Client: The target is a bacterial DUF4258 domain-containing protein: MHSHRFDRPIRITAHARNRMIERGIDEILLQDLIETGEVRHKDDRRLWIAKCYPQRNDNLVCAAAALESALVIKTLMHHFSWEKKP

The starting nanobody, numbered sequentially along the chain, is: QVKLEESGGGLVQAGGSLRLSCAASGSSFINLIMGWFRQAPGKEREFVADISSKDKTIYYADSVKGRFTIYRDNYKNTVYLQMNSLKPEDTAVYYCNALSIKLGRHYWGQGTQVTVSS

The two are predicted to dock like this:
């Protein structure tokens, strides 16, 4: 997987893969989330990417990521709200 | 708006050294993650190195670790890439990149050619 938005390979941690399975998030959805979702930075390296998917009942879908030599997906969240960030 | 101007590319023999420079203007430099990417003919653009502003974290691509050093001068609004022990595989156009954390935007330089001869 590669992100054109961040010009980096996408690396998914084992933890994030487990969350994807638990929450019904496949790689197609994850790719779309990364390329088109709303980005907010926690600091220089840590960011959240979130998007609403109208066909889902557990919005928002959010990735927590680290900007390194790859874009490292640390976890996936659902029922995410910008007001209740982890 | 961030404007980036790269310099320092050229032709060098294998084993040699070059230093690339990238001057940034327009936005507060202290809020930018500064970095370098490269693109060889027929290949996708690849990450080389970057340096954050506030926490000073640095990342390198595995292919350049131990040979390249990134550093920044916040007084000159400039980022540098010191390239040592150059190999023919390092031949590429090198692009300066700035990420504005506040805006979530990437800015790109025009690129500077580095050619490493055998």
């Amino acid at each position: 997987m590669h992100s054109h938005r961040f010009d980096r390979p996408i690396r998914i941690t084992a933890h994030a893969r487990n969350r994807m399975i638990e929450r019904g998030i496949d790689e197609i959805l994850l790719q779309d989330l990364i390329e088109t979702g709303e980005v907010r930075h926690k600091d220089d390296r840590r960011l959240w990417i979130a998007k609403c998917y109208p066909q889902r009942n557990d919005n928002l879908v959010c990735a927590a990521a680290a900007l390194e030599s790859a874009l490292v997906i640390k976890t996936l969240m659902h029922h995410f709200s910008w007001e209740k960030k982890p | 708006q961030v404007k980036l101007e790269e310099s320092g590319g050229g032709l060098v023999q294998a084993g040699g050294s070059l230093r690339l420079s990238c001057a940034a203007s327009g936005s507060s430099f202290i809020n930018l993650i500064m970095g370098w990417f490269r693109q060889a003919p027929g290949k996708e653009r690849e990450f080389v190195a970057d340096i954050s502003s506030k926490d000073k974290t640095i990342y390198y691509a595995d292919s350049v670790k131990g040979r390249f050093t990134i550093y920044r001068d916040n007084y000159k609004n400039t980022v540098y890439l010191q390239m040592n022990s150059l190999k023919p595989e390092d031949t590429a156009v090198y692009y300066c990149n700035a990420l504005s954390i506040k805006l979530g935007r990437h800015y790109w330089g025009q690129g500077t050619q580095v050619t490493v001869s055998s």

Consultant: Every structure and every change in binding described here is a prediction rather than a measurement.

Client: What does D50E do in the binder's CDR2?

Consultant: Predicted binding is sharply reduced. D50 forms salt bridges with target R8 and R45, whereas the variant has no reliable docked position. Glutamate keeps the charge but adds a carbon, which suggests that the acid's reach matters. The starting design remains the incumbent, the best so far.

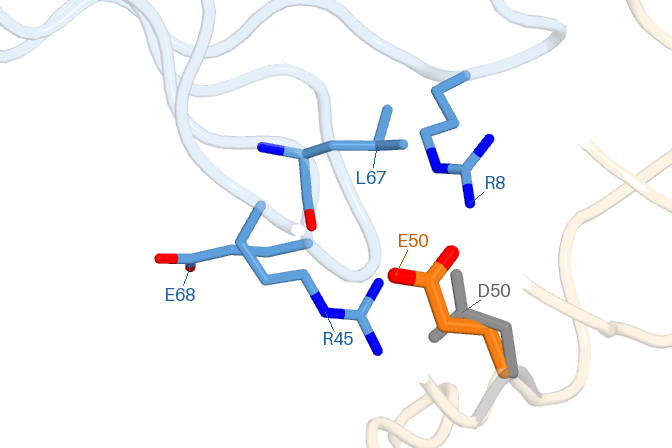
D50E is overlaid on the earlier pose near target R8, R45, L67 and E68, with the old side chain gray, the new one orange and the target blue. Each close-up shows one of several predicted models, with close polar atoms joined by dashes; the text counts only contacts that most of the models share.

Client: And Y59R, in the same loop?

Consultant: That is expected to hurt badly. Y59 rests against target R45 and E68, and with arginine no convincing complex emerges. A positive charge might suit E68, but it would also sit near R45, and the flat ring is gone.

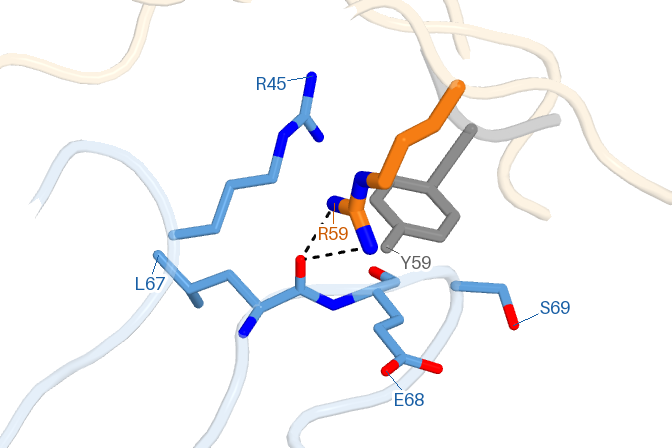
Y59R is shown with target R45, L67, E68 and S69.

Client: How does T57W fare?

Consultant: The predicted effect is strongly negative. Binder T57 hydrogen-bonds to target R45 through both backbone and side chain. Tryptophan lacks the hydroxyl and may be too bulky, though the variant's placement is too uncertain to confirm that.

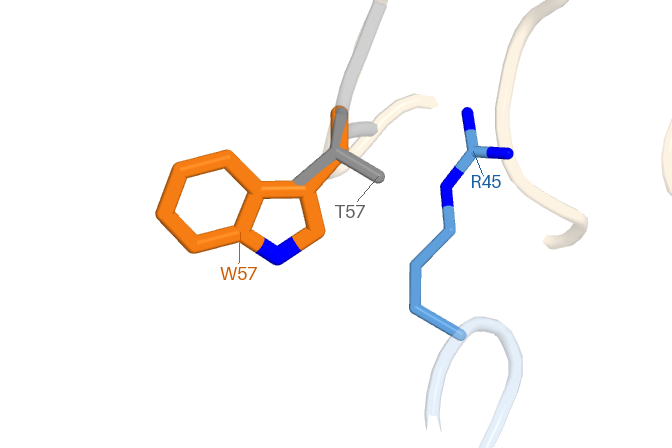
T57W is overlaid on the earlier pose beside target R45.

Client: What about D50A?

Consultant: It is predicted to be very damaging. Alanine cannot form the salt bridges to target R8 and R45, and no dependable binding mode remains. Together with D50E, this implies that the position needs both aspartate's charge and its length.

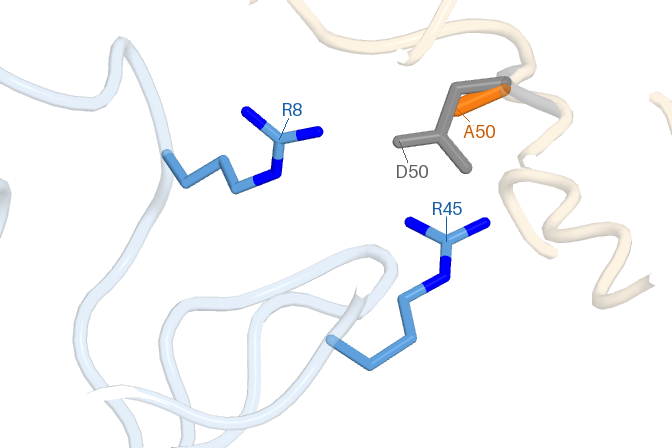
D50A is overlaid on the earlier pose with target R8 and R45.

Client: What happens with D55S in CDR2?

Consultant: Predicted binding is improved. Binder D55 puts a negative charge close to target D44, while serine hydrogen-bonds to that residue through backbone and side chain, so a likely repulsion becomes an attraction. Binder S52 also gains a hydrogen bond to D44, as S53 and K54 lose their backbone bonds to it. Farther away, the binder's own E44 bonds to target H2 and H4. This variant becomes the incumbent.

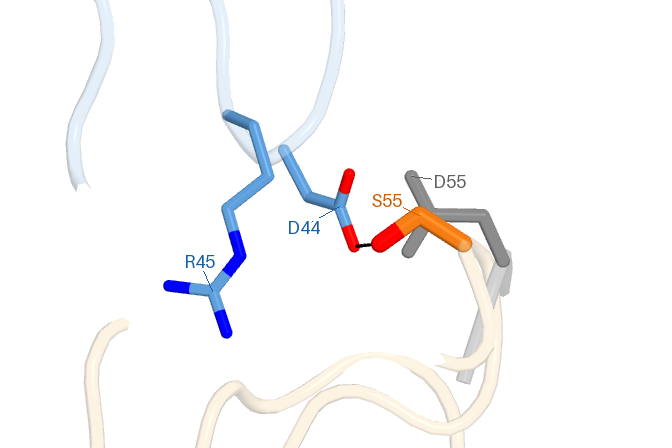
D55S is shown with target D44 and R45.

Client: What is the result of I33Y+S52E+K54Y+H106S?

Consultant: Together they are expected to hurt considerably. In the incumbent, I33 in CDR1 leans on target D44, S52 hydrogen-bonds to it and K54 grazes it, while H106 in CDR3 has no stable partner. The variant cannot be placed with confidence. S52E would bring an acid back beside D44, a plausible problem, but no mutation is isolated.

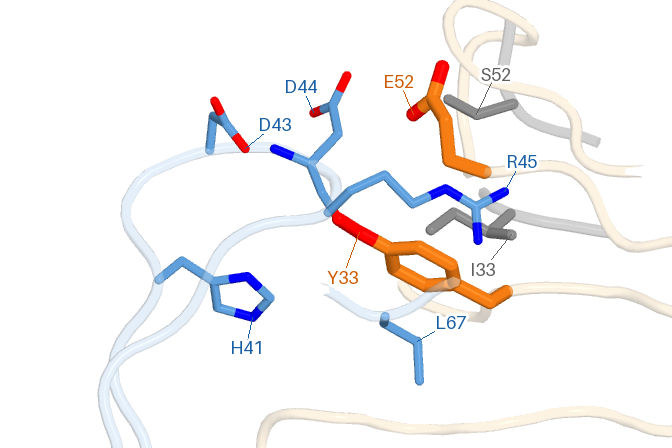
I33Y and S52E are shown with target H41, D43, D44, R45 and L67.

Client: And K56G+T57S+L99F+I101L, across CDR2 and CDR3?

Consultant: The predicted effect is positive, and all four are carried forward. Binder L99 only brushes target L67, whereas F99 packs against both F6 and L67, as a larger hydrophobic ring can. S57 keeps threonine's hydrogen bonds to target R45. L101 retains contact with target D44 but loses H41, and position 56 has no lasting contact either way.

Elsewhere, binder I33 shifts from target D44 to R45, H106 bonds to the backbone of target R5, and binder E44 lets go of the two histidines. The added packing is a reasonable explanation, but the credit belongs to the group.

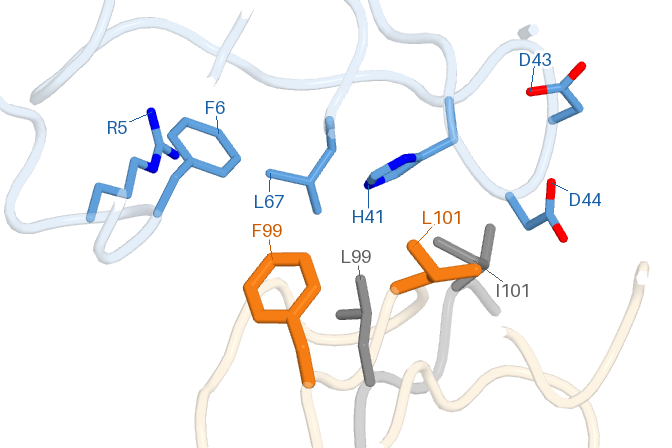
I101L and L99F are shown with target R5, F6, H41, D43, D44 and L67.

Client: Does K54R change anything?

Consultant: Predicted binding is essentially unchanged. Either basic side chain makes only a glancing contact with target D44, so the incumbent keeps its lysine.

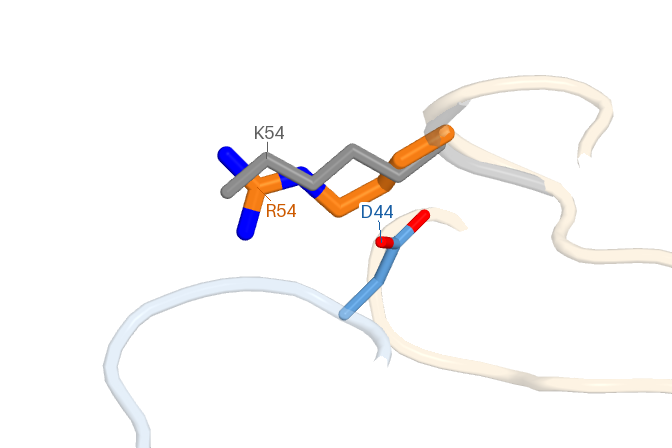
K54R is shown beside target D44.

Client: What about R105K in CDR3?

Consultant: It is predicted to be tolerated, without a gain. Neither residue consistently touches the target. Binder W108 loses its contact with target D7, apparently at little cost, and the incumbent stays.

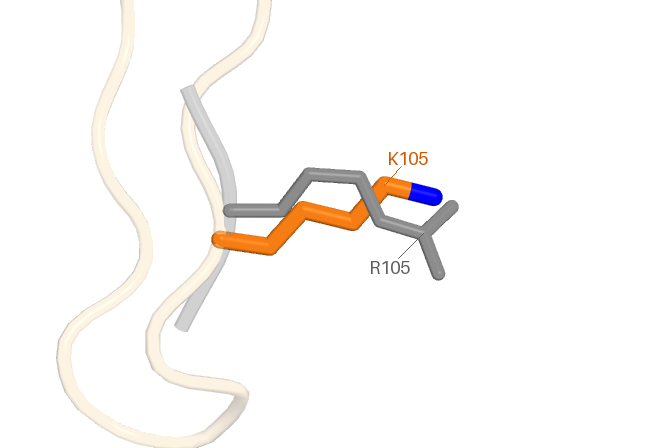
R105K is shown with no target residue close enough to draw.

Client: How does I33Q do in CDR1?

Consultant: Predicted binding is greatly reduced. Isoleucine packs against target R45, while glutamine turns to target D44 and hydrogen-bonds to its backbone. Binder S53 and F47 gain bonds to target D44 and D7 respectively, but S55 loses its bonds to D44 and F99 leaves target F6. The new polar contacts seem a poor trade for the existing bonds and packing.

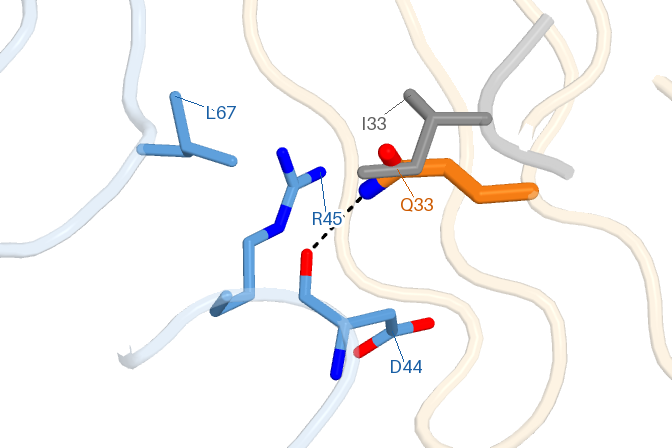
I33Q is shown with target D44, R45 and L67.

Client: And G104V in CDR3?

Consultant: It is predicted to be highly advantageous. Glycine makes no steady contact, whereas valine nestles against target R5, F6 and V39. Binder L101 also moves from target D44 onto R45 and L47, and K102 meets target H41. A small branched side chain probably covers exposed hydrophobic surface and helps seat the loop. This is the new incumbent.

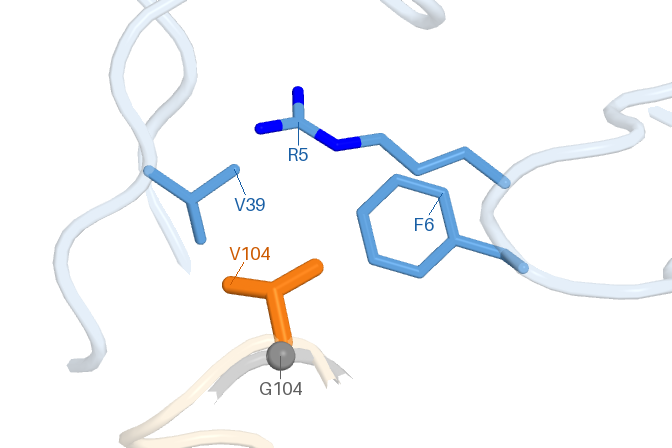
G104V is shown with target R5, F6 and V39.

Client: What does V104Y do there?

Consultant: The predicted effect is heavily negative. Tyrosine touches target V39 and H41 but gives up R5 and F6. Binder L101 slips from target R45 and L47 back to D44, and K102 loses H41. The ring appears too large for the spot valine fills, so V104 stays.

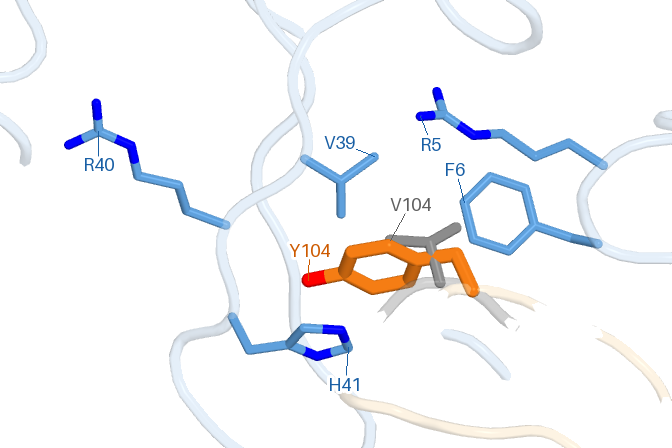
V104Y is shown with target R5, F6, V39, R40 and H41.

Client: How about S52T+Y59D+F99M+V104L?

Consultant: This set is expected to hurt a great deal. Binder T52 keeps the hydrogen bond to target D44 and adds some packing. D59 hydrogen-bonds to target S69, but loses tyrosine's contact with R45 and brings a like charge near E68. M99 keeps target F6 without L67, and L104 keeps only V39.

Binder I33 and L101 also come off target R45, and L101 leaves L47 while gaining a backbone bond to H41. Thinner packing and repulsion could both contribute, but their shares cannot be separated.

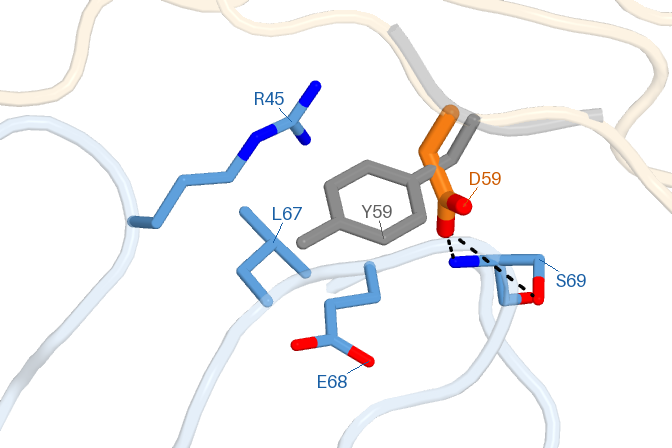
Y59D is shown with target R45, L67, E68 and S69.

Client: What comes of D50Y+S57Q+K102S+H106V?

Consultant: Predicted binding drops steeply. The mutations replace the binder residues that bridge target R8 and R45, hydrogen-bond to R45, touch H41, and contact R5 and D7, respectively. No trustworthy arrangement is found for the variant. Losing D50 could be enough, given the single mutations there, though the others may add to it.

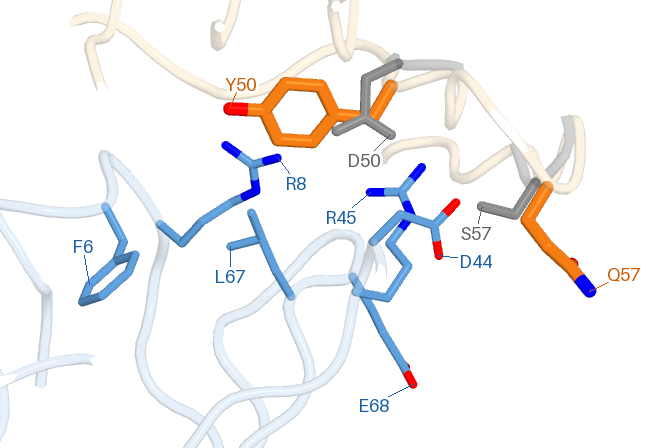
D50Y and S57Q are overlaid on the earlier pose with target F6, R8, D44, R45, L67 and E68.

Client: And I33P+S55D+I58V+Y59W?

Consultant: The combination is predicted to be severely damaging. In the incumbent, I33 packs on target R45 and I58 skims it, S55 bonds to D44, and Y59 lies against R45, E68 and S69. The variant has no well-defined docking, so the cause is uncertain. S55D restores the acid whose removal is predicted to help, and proline may distort CDR1.

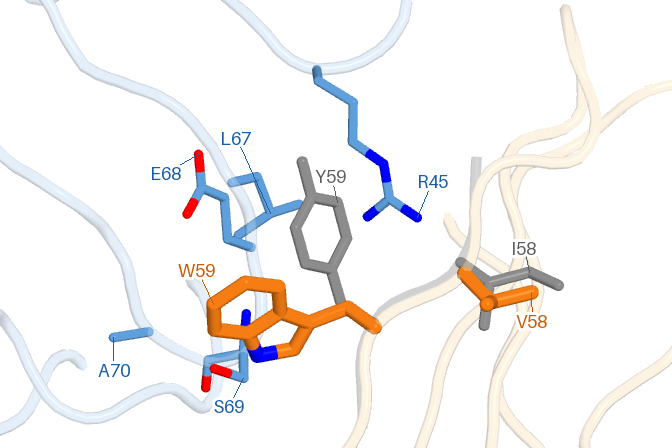
Y59W and I58V are overlaid on the earlier pose with target R45, L67, E68, S69 and A70.

Client: What is the effect of L103T in CDR3?

Consultant: The predicted effect is neutral. Neither leucine nor threonine holds a contact with the target, and the incumbent is retained.

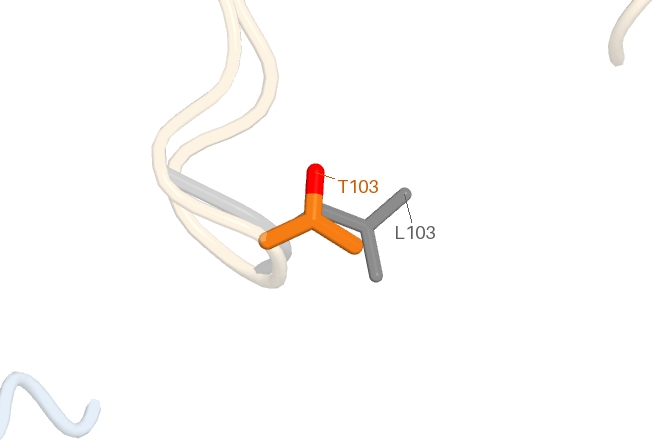
L103T is shown with no target residue near enough to draw.

Client: Which design is best overall?

Consultant: The one carrying D55S+K56G+T57S+L99F+I101L+G104V. Its modelled interface is confident, and its predicted binding is much improved over the start: QVKLEESGGGLVQAGGSLRLSCAASGSSFINLIMGWFRQAPGKEREFVADISSKSGSIYYADSVKGRFTIYRDNYKNTVYLQMNSLKPEDTAVYYCNAFSLKLVRHYWGQGTQVTVSS

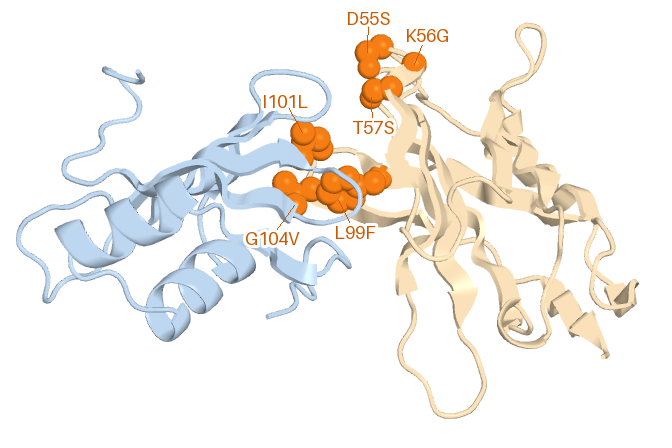
The whole final complex has the target in pale blue, the binder in pale orange and the side chains that differ from the start as orange spheres.

Client: What does this target want from a binder?

Consultant: The predictions favor aspartate at binder position 50, bridging target R8 and R45. Around the target's R45 they favor a small hydroxyl side chain at 57, tyrosine at 59 and isoleucine at 33. Target D44 suits neutral hydrogen-bonding partners such as S52 and S55.

In CDR3, they favor fitted hydrophobic side chains, most clearly valine at 104 against target R5, F6 and V39. F99 on target F6 and L67, and L101 on H41, R45 and L47, are supported only as part of a group. The binder's framework also contacts the target, with F37, W108 and its own R45 at target D7 and F47 at R8 and S69, though none is tested by mutation.

The substitutions at 54, 103 and 105 make little predicted difference. The things to avoid are changing D50, placing an acid beside target D44, putting a large ring at 57 or 104, and trading the packing at 33 or 59 for polar or charged groups.